Researcher: The target is a DUF2171 domain-containing protein from Parahaliea.

Target sequence: MSKLEVSLDHARLVIGLQGQQLGLARTAELDPDTGVVVQLNLETRWQRIAIPWRRVTFLPERDVFQLTRSGGNGRPYSP

Starting nanobody: EVQLVESGGGLVQPGGSLRLSCAASGSISGFVLMAWYRQAPGKGRELVAGITRDGTLYYADSVKGRFTISRDNAKNTLYLQMNSLRPEDTAVYYCAFLRFDRGTLSVRRYWGQGTLVTVSS

Backbone model:
Amino acid sequence: MSKLEVSLDHARLVIGLQGQQLGLARTAELDPDTGVVVQLNLETRWQRIAIPWRRVTFLPERDVFQLTRSGGNGRPYSP
Amino acid sequence: EVQLVESGGGLVQPGGSLRLSCAASGSISGFVLMAWYRQAPGKGRELVAGITRDGTLYYADSVKGRFTISRDNAKNTLYLQMNSLRPEDTAVYYCAFLRFDRGTLSVRRYWGQGTLVTVSS
Repeated sequence: MSKLEVSLDHARLVIGLQGQQLGLARTAELDPDTGVVVQLNLETRWQRIAIPWRRVTFLPERDVFQLTRSGGNGRPYSP
Repeated sequence: EVQLVESGGGLVQPGGSLRLSCAASGSISGFVLMAWYRQAPGKGRELVAGITRDGTLYYADSVKGRFTISRDNAKNTLYLQMNSLRPEDTAVYYCAFLRFDRGTLSVRRYWGQGTLVTVSS
């Protein structure tokens, strides 16, 4: 699966499970064949961390990403 | 919301050139990826070239050095200059524009209707 790095329309805060500020997301990785986002790139003070898209959710009222607890039944995403 | 219309396809001999255009019905500055795809008969659609909002360029290996993607934001138009054309470049070419939906951040993709390029001696 090829990935293509794309910029978000603006930087967004990424918060942890407890609401703690983790850093900013400015870019994501996209599968251009399907149009699916596969990865969010988290920038912290020290490093850039790839977060699988399944491990974040978007909170539109706060305009932030939040890490999620995934894999509740042993199959991470079963729509 | 945005409509895309491709033009510039046609019949050309091997080694020839064509320039494809994709006119958008509105501003293209908000899209995160603007790209050309192609689909040959009996095959899947493949990404040929793309330009990100930031100006980063992508080319499939099969077209590097022969094709050039560009855009004109004032005219809301995406271009593909195709040089040194080969019979295997024969396909319907589609432009596609991608952006994040503001409410859900899912990706929305908009397609044109396609323009046929035939490379034959």

Modeller: The structures and binding outcomes here are all predictions, with no measurements behind them.

Researcher: With each chain numbered sequentially, the first round makes R53H+R109L in the nanobody's CDR2 and CDR3. What happens?

Modeller: Predicted binding is far weaker than for the starting design, our reference. There, R53 hydrogen-bonds to the backbone of target L8, while R109 grazes target T34 and G35. The mutant has no reliable pose, and the effects of the two mutations cannot be separated.

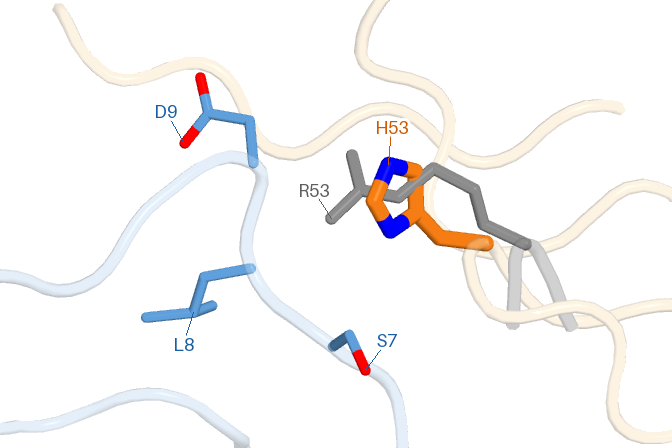
R53H near target S7, L8 and D9, with the old side chain gray, the new one orange and target residues blue. Here and below, any dashes link polar atoms that lie close in one sampled model; the text follows the consensus of the predictions, so the two can differ.

Researcher: What about V32L, in CDR1?

Modeller: It is predicted to bind worse. V32 rests against target V6, and with leucine the nanobody cannot be placed confidently. The longer side chain may fit poorly in this version of the interface, though that is an inference.

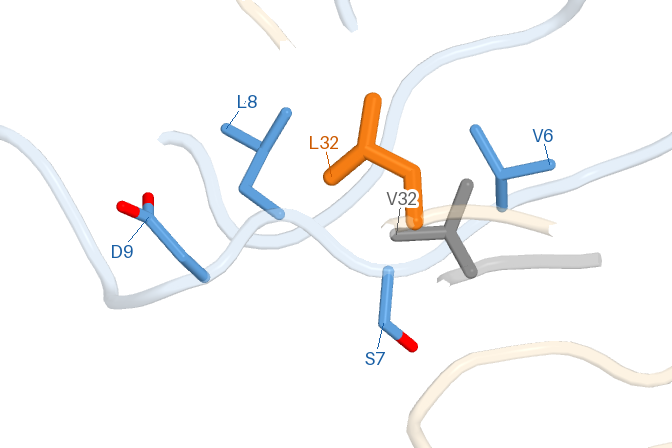
V32L beside target V6, S7, L8 and D9.

Researcher: How does R109Y fare?

Modeller: Predicted binding is much weaker. Arginine only brushes the target loop at T34 and G35, yet tyrosine leaves no dependable pose. A rigid ring may be harder to accommodate beside that loop than a flexible polar chain.

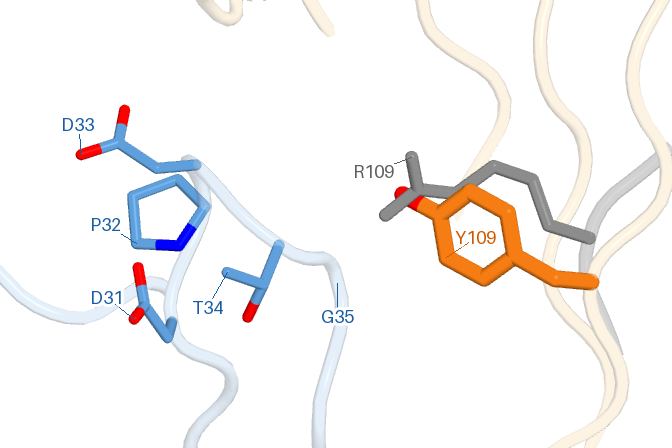
R109Y beside target residues D31 to G35.

Researcher: And F100Y, also in CDR3?

Modeller: That design is predicted to bind far worse. F100 lies against target V6, L8 and V37, all hydrophobic. There is no trustworthy pose for the mutant, but burying a hydroxyl there without a hydrogen-bond partner would plausibly be costly.

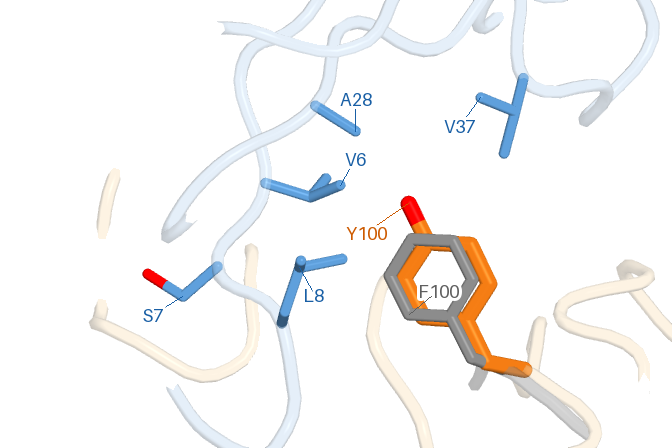
F100Y with target V6, S7, L8, A28 and V37.

Researcher: What does R109Q do?

Modeller: Predicted binding is about the same, so the reference keeps arginine. In place of arginine's glancing contact, glutamine hydrogen-bonds to the backbone of target T34 and sits against G35. A flexible hydrogen-bond donor seems acceptable here, although the added contact brings no clear gain.

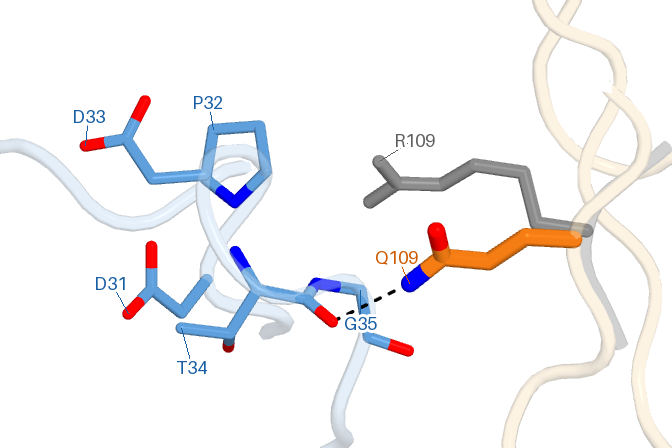
R109Q next to target residues D31 to G35.

Researcher: What comes of F100Q?

Modeller: It is predicted to bind worse. The ring that meets target V6, L8 and V37 gives way to a polar amide, and no convincing pose emerges. Together with the tyrosine result, this suggests that the patch prefers a wholly nonpolar partner.

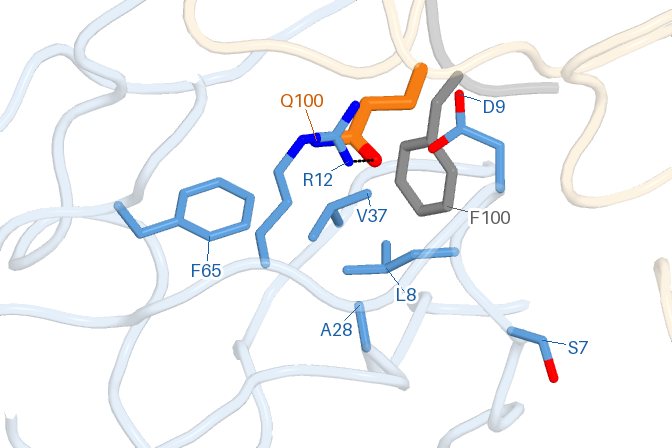
F100Q with nearby target residues including L8, R12, V37 and F65.

Researcher: How about R53K+Y58P, both in CDR2?

Modeller: Predicted binding is weaker. In the reference, R53 bonds to the backbone of target L8 and Y58 leans on target L4; the mutant's placement is uncertain. Proline removes the aromatic ring and restricts the backbone, which could matter, but this round isolates neither mutation.

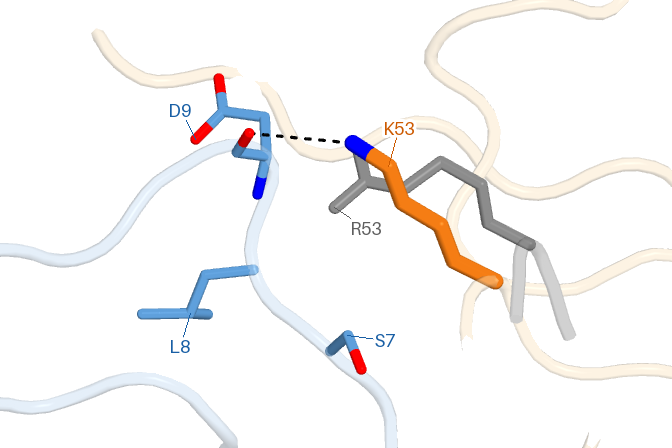
R53K near target S7, L8 and D9.

Researcher: And T52S+R53K+L98F, across CDR2 and CDR3?

Modeller: Predicted binding is essentially unchanged, and the reference stays. S52 loses threonine's faint contact with target E5, and K53 loses the bond to the target L8 backbone. F98 still meets target L30 but, unlike leucine, not G35. The R53 hydrogen bond therefore looks dispensable, unless another mutation compensates for it.

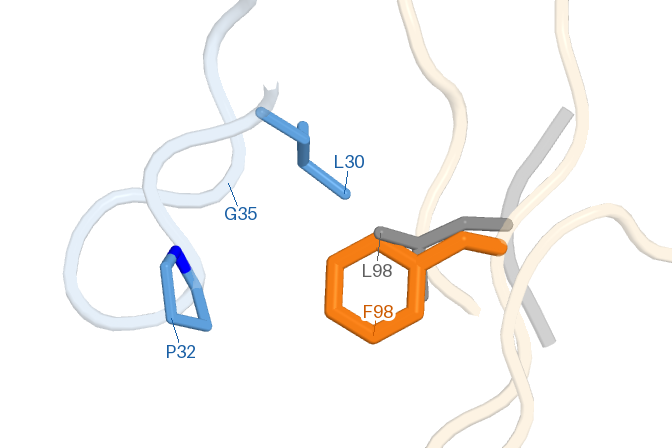
L98F with target L30, P32 and G35.

Researcher: What happens with L105G+S106E, in CDR3?

Modeller: This pair is predicted to bind better and becomes the reference. L105 lies against target R12, F58 and F65, whereas glycine only skims W53 and F58. Neither serine nor glutamate at binder position 106 holds a steady contact. The pose shifts: F100 leaves target V6 and L8 and gains R12, while R53 trades its backbone bond for packing against target S7 and D9. Removing leucine may let the loop settle differently, but the gain belongs to both mutations together.

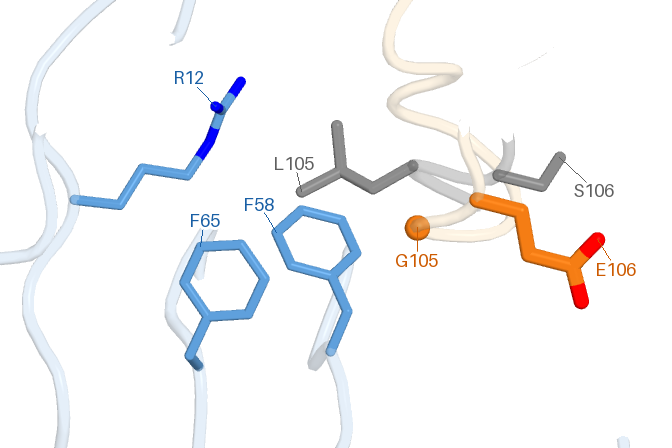
L105G+S106E with target R12, F58 and F65.

Researcher: From that reference, what does T52V+R102L do?

Modeller: Predicted binding is weaker. In CDR2, residue 52 touches target V6 either way. In CDR3, R102 forms a salt bridge with target D63, despite lying near the positive target R12. Leucine replaces this with packing on target R12, F58 and F65, while F100 moves from target R12 and F58 to L8 and W53. The lost bridge and displaced ring are plausible causes, though T52V may contribute.

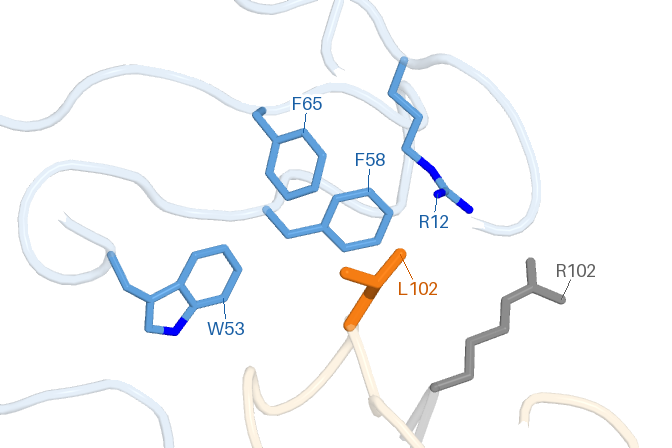
R102L near target R12, W53, F58 and F65, with the old binder laid onto the new pose.

Researcher: How does R109Y fare in this background?

Modeller: Again it is predicted to bind far worse. R109 now rests on target T34 and hydrogen-bonds to the backbone of P32, D33 and T34. Tyrosine yields no reliable pose, and its hydroxyl probably cannot replace the network that arginine's guanidinium group makes.

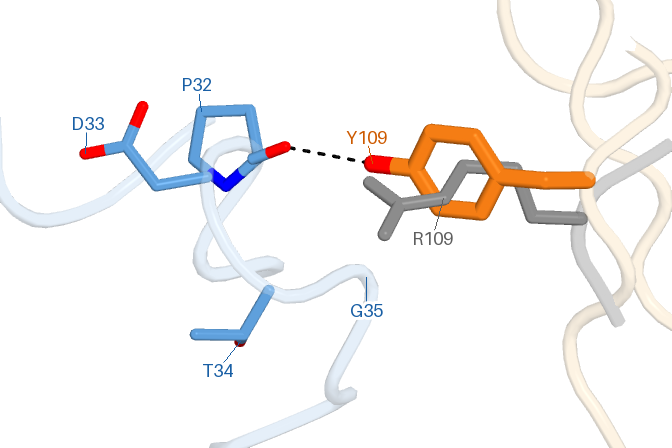
R109Y beside target P32, D33, T34 and G35.

Researcher: What about combining V32L+F100Q?

Modeller: Predicted binding is much weaker. L32 keeps valine's contact with target V6 and adds L8. Q100 hydrogen-bonds to target R12 but gives up phenylalanine's packing against R12, F58 and F65. Elsewhere, R102 loses its bridge to target D63, and R109 its bond to target D33. The new hydrogen bond seems a poor exchange for aromatic packing, although both mutations could share the blame.

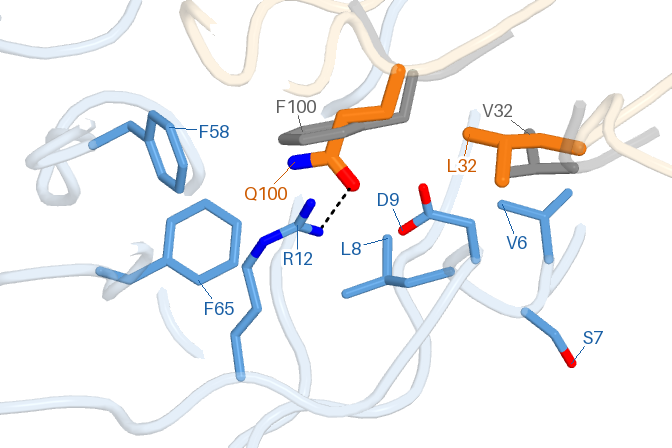
V32L+F100Q with target residues including V6, L8, R12, F58 and F65.

Researcher: And G105V, in CDR3?

Modeller: It is predicted to bind worse. Valine presses on target W53, F58 and F65, where glycine makes hardly any contact. But the pose shifts, and F100 leaves target R12 to return to V6 and L8. Both leucine and valine at 105 go with that earlier arrangement, suggesting that they compete with F100 for the target's aromatic patch.

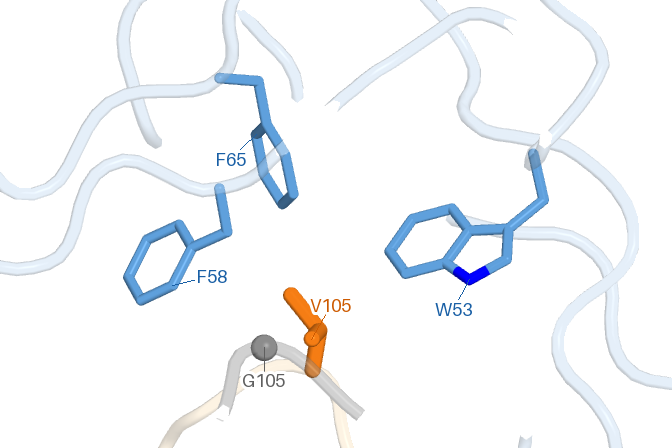
G105V with target W53, F58 and F65.

Researcher: What is the result of R102W?

Modeller: Predicted binding is far weaker. Tryptophan spreads over target L8, R12, F58 and F65, and the salt bridge to D63 is gone. In the shifted pose, F100 loses target R12, F58 and F65 and meets V37 and W53. Like leucine here, a hydrophobic residue appears to take F100's place while sacrificing a charge pair.

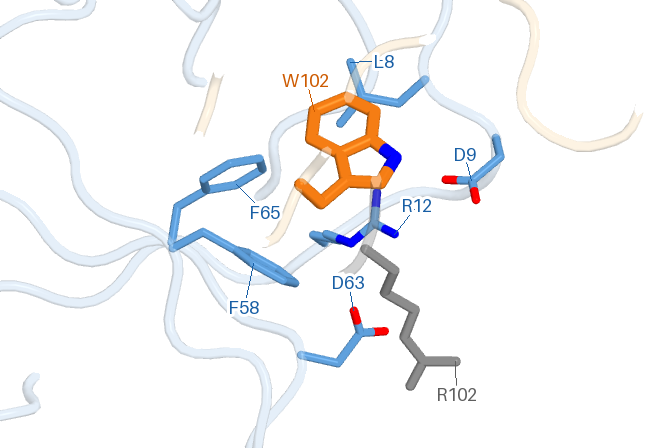
R102W among target L8, D9, R12, F58, D63 and F65.

Researcher: How about R99L, in CDR3?

Modeller: It is predicted to bind better, and the mutation joins the reference. Neither arginine nor leucine has a steady contact with the target, and the only other change is that Y58 loses target L4. The contacts do not explain this gain.

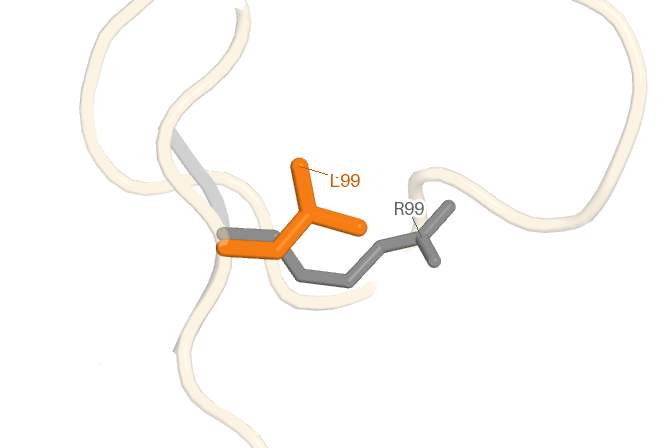
R99L, with no target residue close enough to be drawn.

Researcher: What happens with I28T+V32Y+F100Q, across CDR1 and CDR3?

Modeller: Predicted binding is much weaker. In the reference, I28 has no lasting target contact, V32 meets target V6 and L8, and F100 meets target R12, F58 and F65. The mutant cannot be placed with confidence. Every design with F100Q has fared worse, but the bulky tyrosine or I28T could add to the loss.

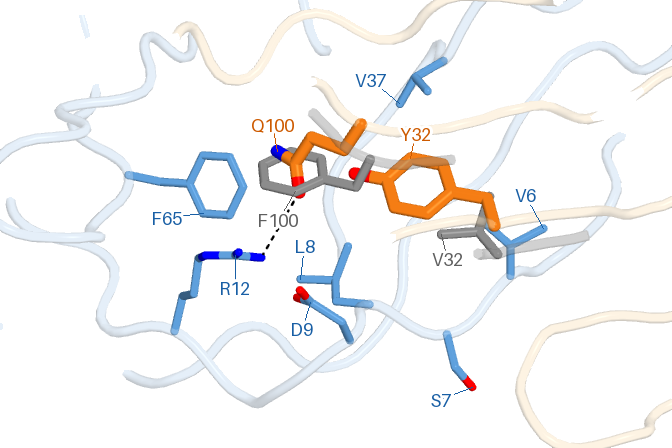
V32Y+F100Q with target residues including V6, L8, R12, V37 and F65.

Researcher: And L98D, in CDR3?

Modeller: Predicted binding is stronger, making this the reference. Aspartate sits against target L30, as leucine does. Y58 picks up target M1, while R109 loses its backbone bonds to target D33 and T34 and its packing on T34. With no new salt bridge for the aspartate, the contacts offer no clear reason for the improvement.

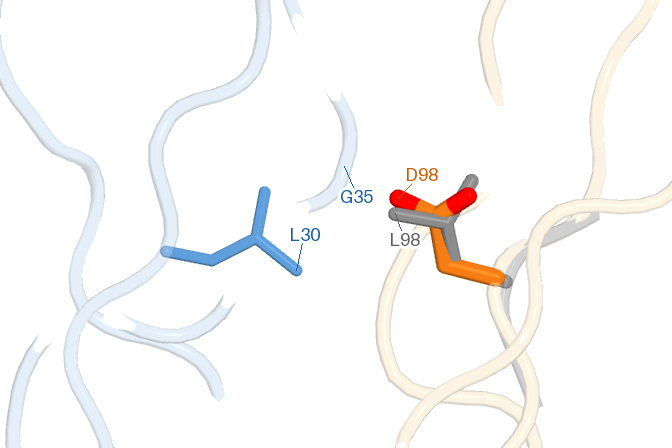
L98D beside target L30 and G35.

Researcher: What does V32L+Y58L+G103R do, with one mutation in each CDR?

Modeller: The combination is predicted to bind better, and all three are carried forward. L32 reaches target L30 as well as V6 and L8. L58 lies against target L4, whereas tyrosine meets M1. Residue 103 only brushes target P60, before and after. Binder L33 gains target P32 as binder L47 loses it, and R109 regains its bond to target D33. Fuller hydrophobic coverage of the target's strands may help, but V32L alone fares worse in the starting design, so any benefit from it would depend on context.

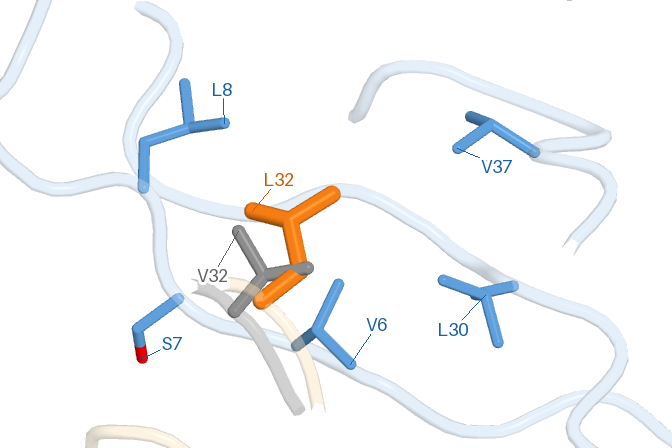
V32L with target V6, S7, L8, L30 and V37.

Researcher: How does R103H compare?

Modeller: Predicted binding hardly changes, so the reference keeps R103. Histidine grazes target P60 just as arginine does, which suggests that this side chain contributes little directly.

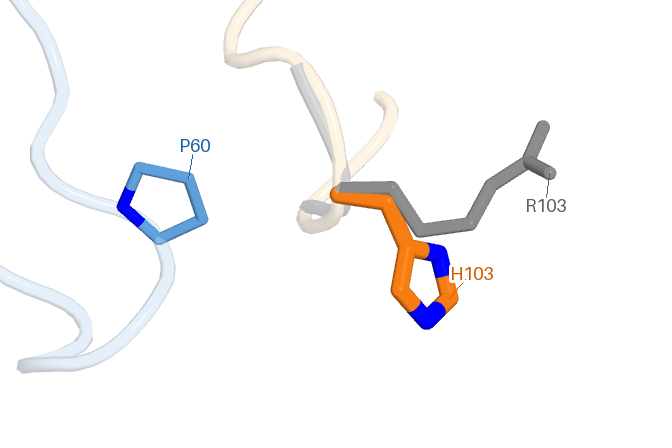
R103H near target P60.

Researcher: Which design is best overall?

Modeller: The one carrying V32L+Y58L+L98D+R99L+G103R+L105G+S106E. It is predicted to bind far better than the start, with a confidently modelled interface.

Final sequence: EVQLVESGGGLVQPGGSLRLSCAASGSISGFLLMAWYRQAPGKGRELVAGITRDGTLLYADSVKGRFTISRDNAKNTLYLQMNSLRPEDTAVYYCAFDLFDRRTGEVRRYWGQGTLVTVSS

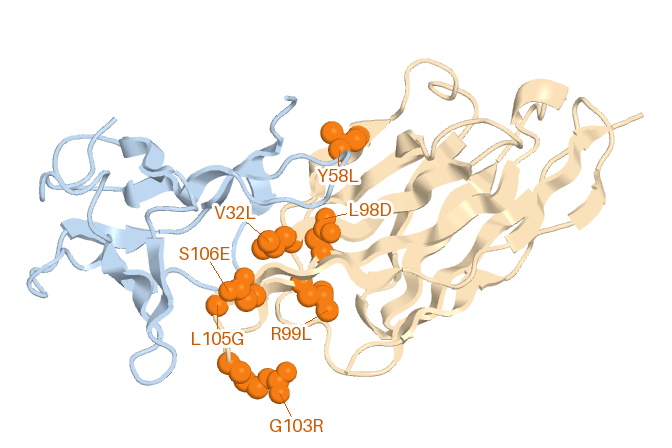
The whole final complex, with the target pale blue, the binder pale orange and side chains that differ from the start as orange spheres.

Researcher: So what does this target want from a binder?

Modeller: The predictions favor phenylalanine at binder position 100, against target R12, F58 and F65, with arginine at 102 reaching target D63. Glycine at 105 appears to leave room for that arrangement. At 109 they favor a flexible hydrogen-bond donor for the target backbone around P32 to T34: arginine, or glutamine in the starting background. Framework Y37 also bonds to the backbone of target P32.

Nonpolar side chains cover much of the rest. L32 meets target V6, L8 and L30, L33 and L58 meet target L4, and V107 meets target V37. Alongside them, T52 touches target L4 and R53 lies against target S7 and D9. D98 and L99 are favored too, for reasons the contacts do not reveal.

The predictions argue against tyrosine or glutamine at 100, tyrosine at 109, and hydrophobic side chains at 102 or 105. Those last choices make packing of their own, but appear to do so at the expense of F100.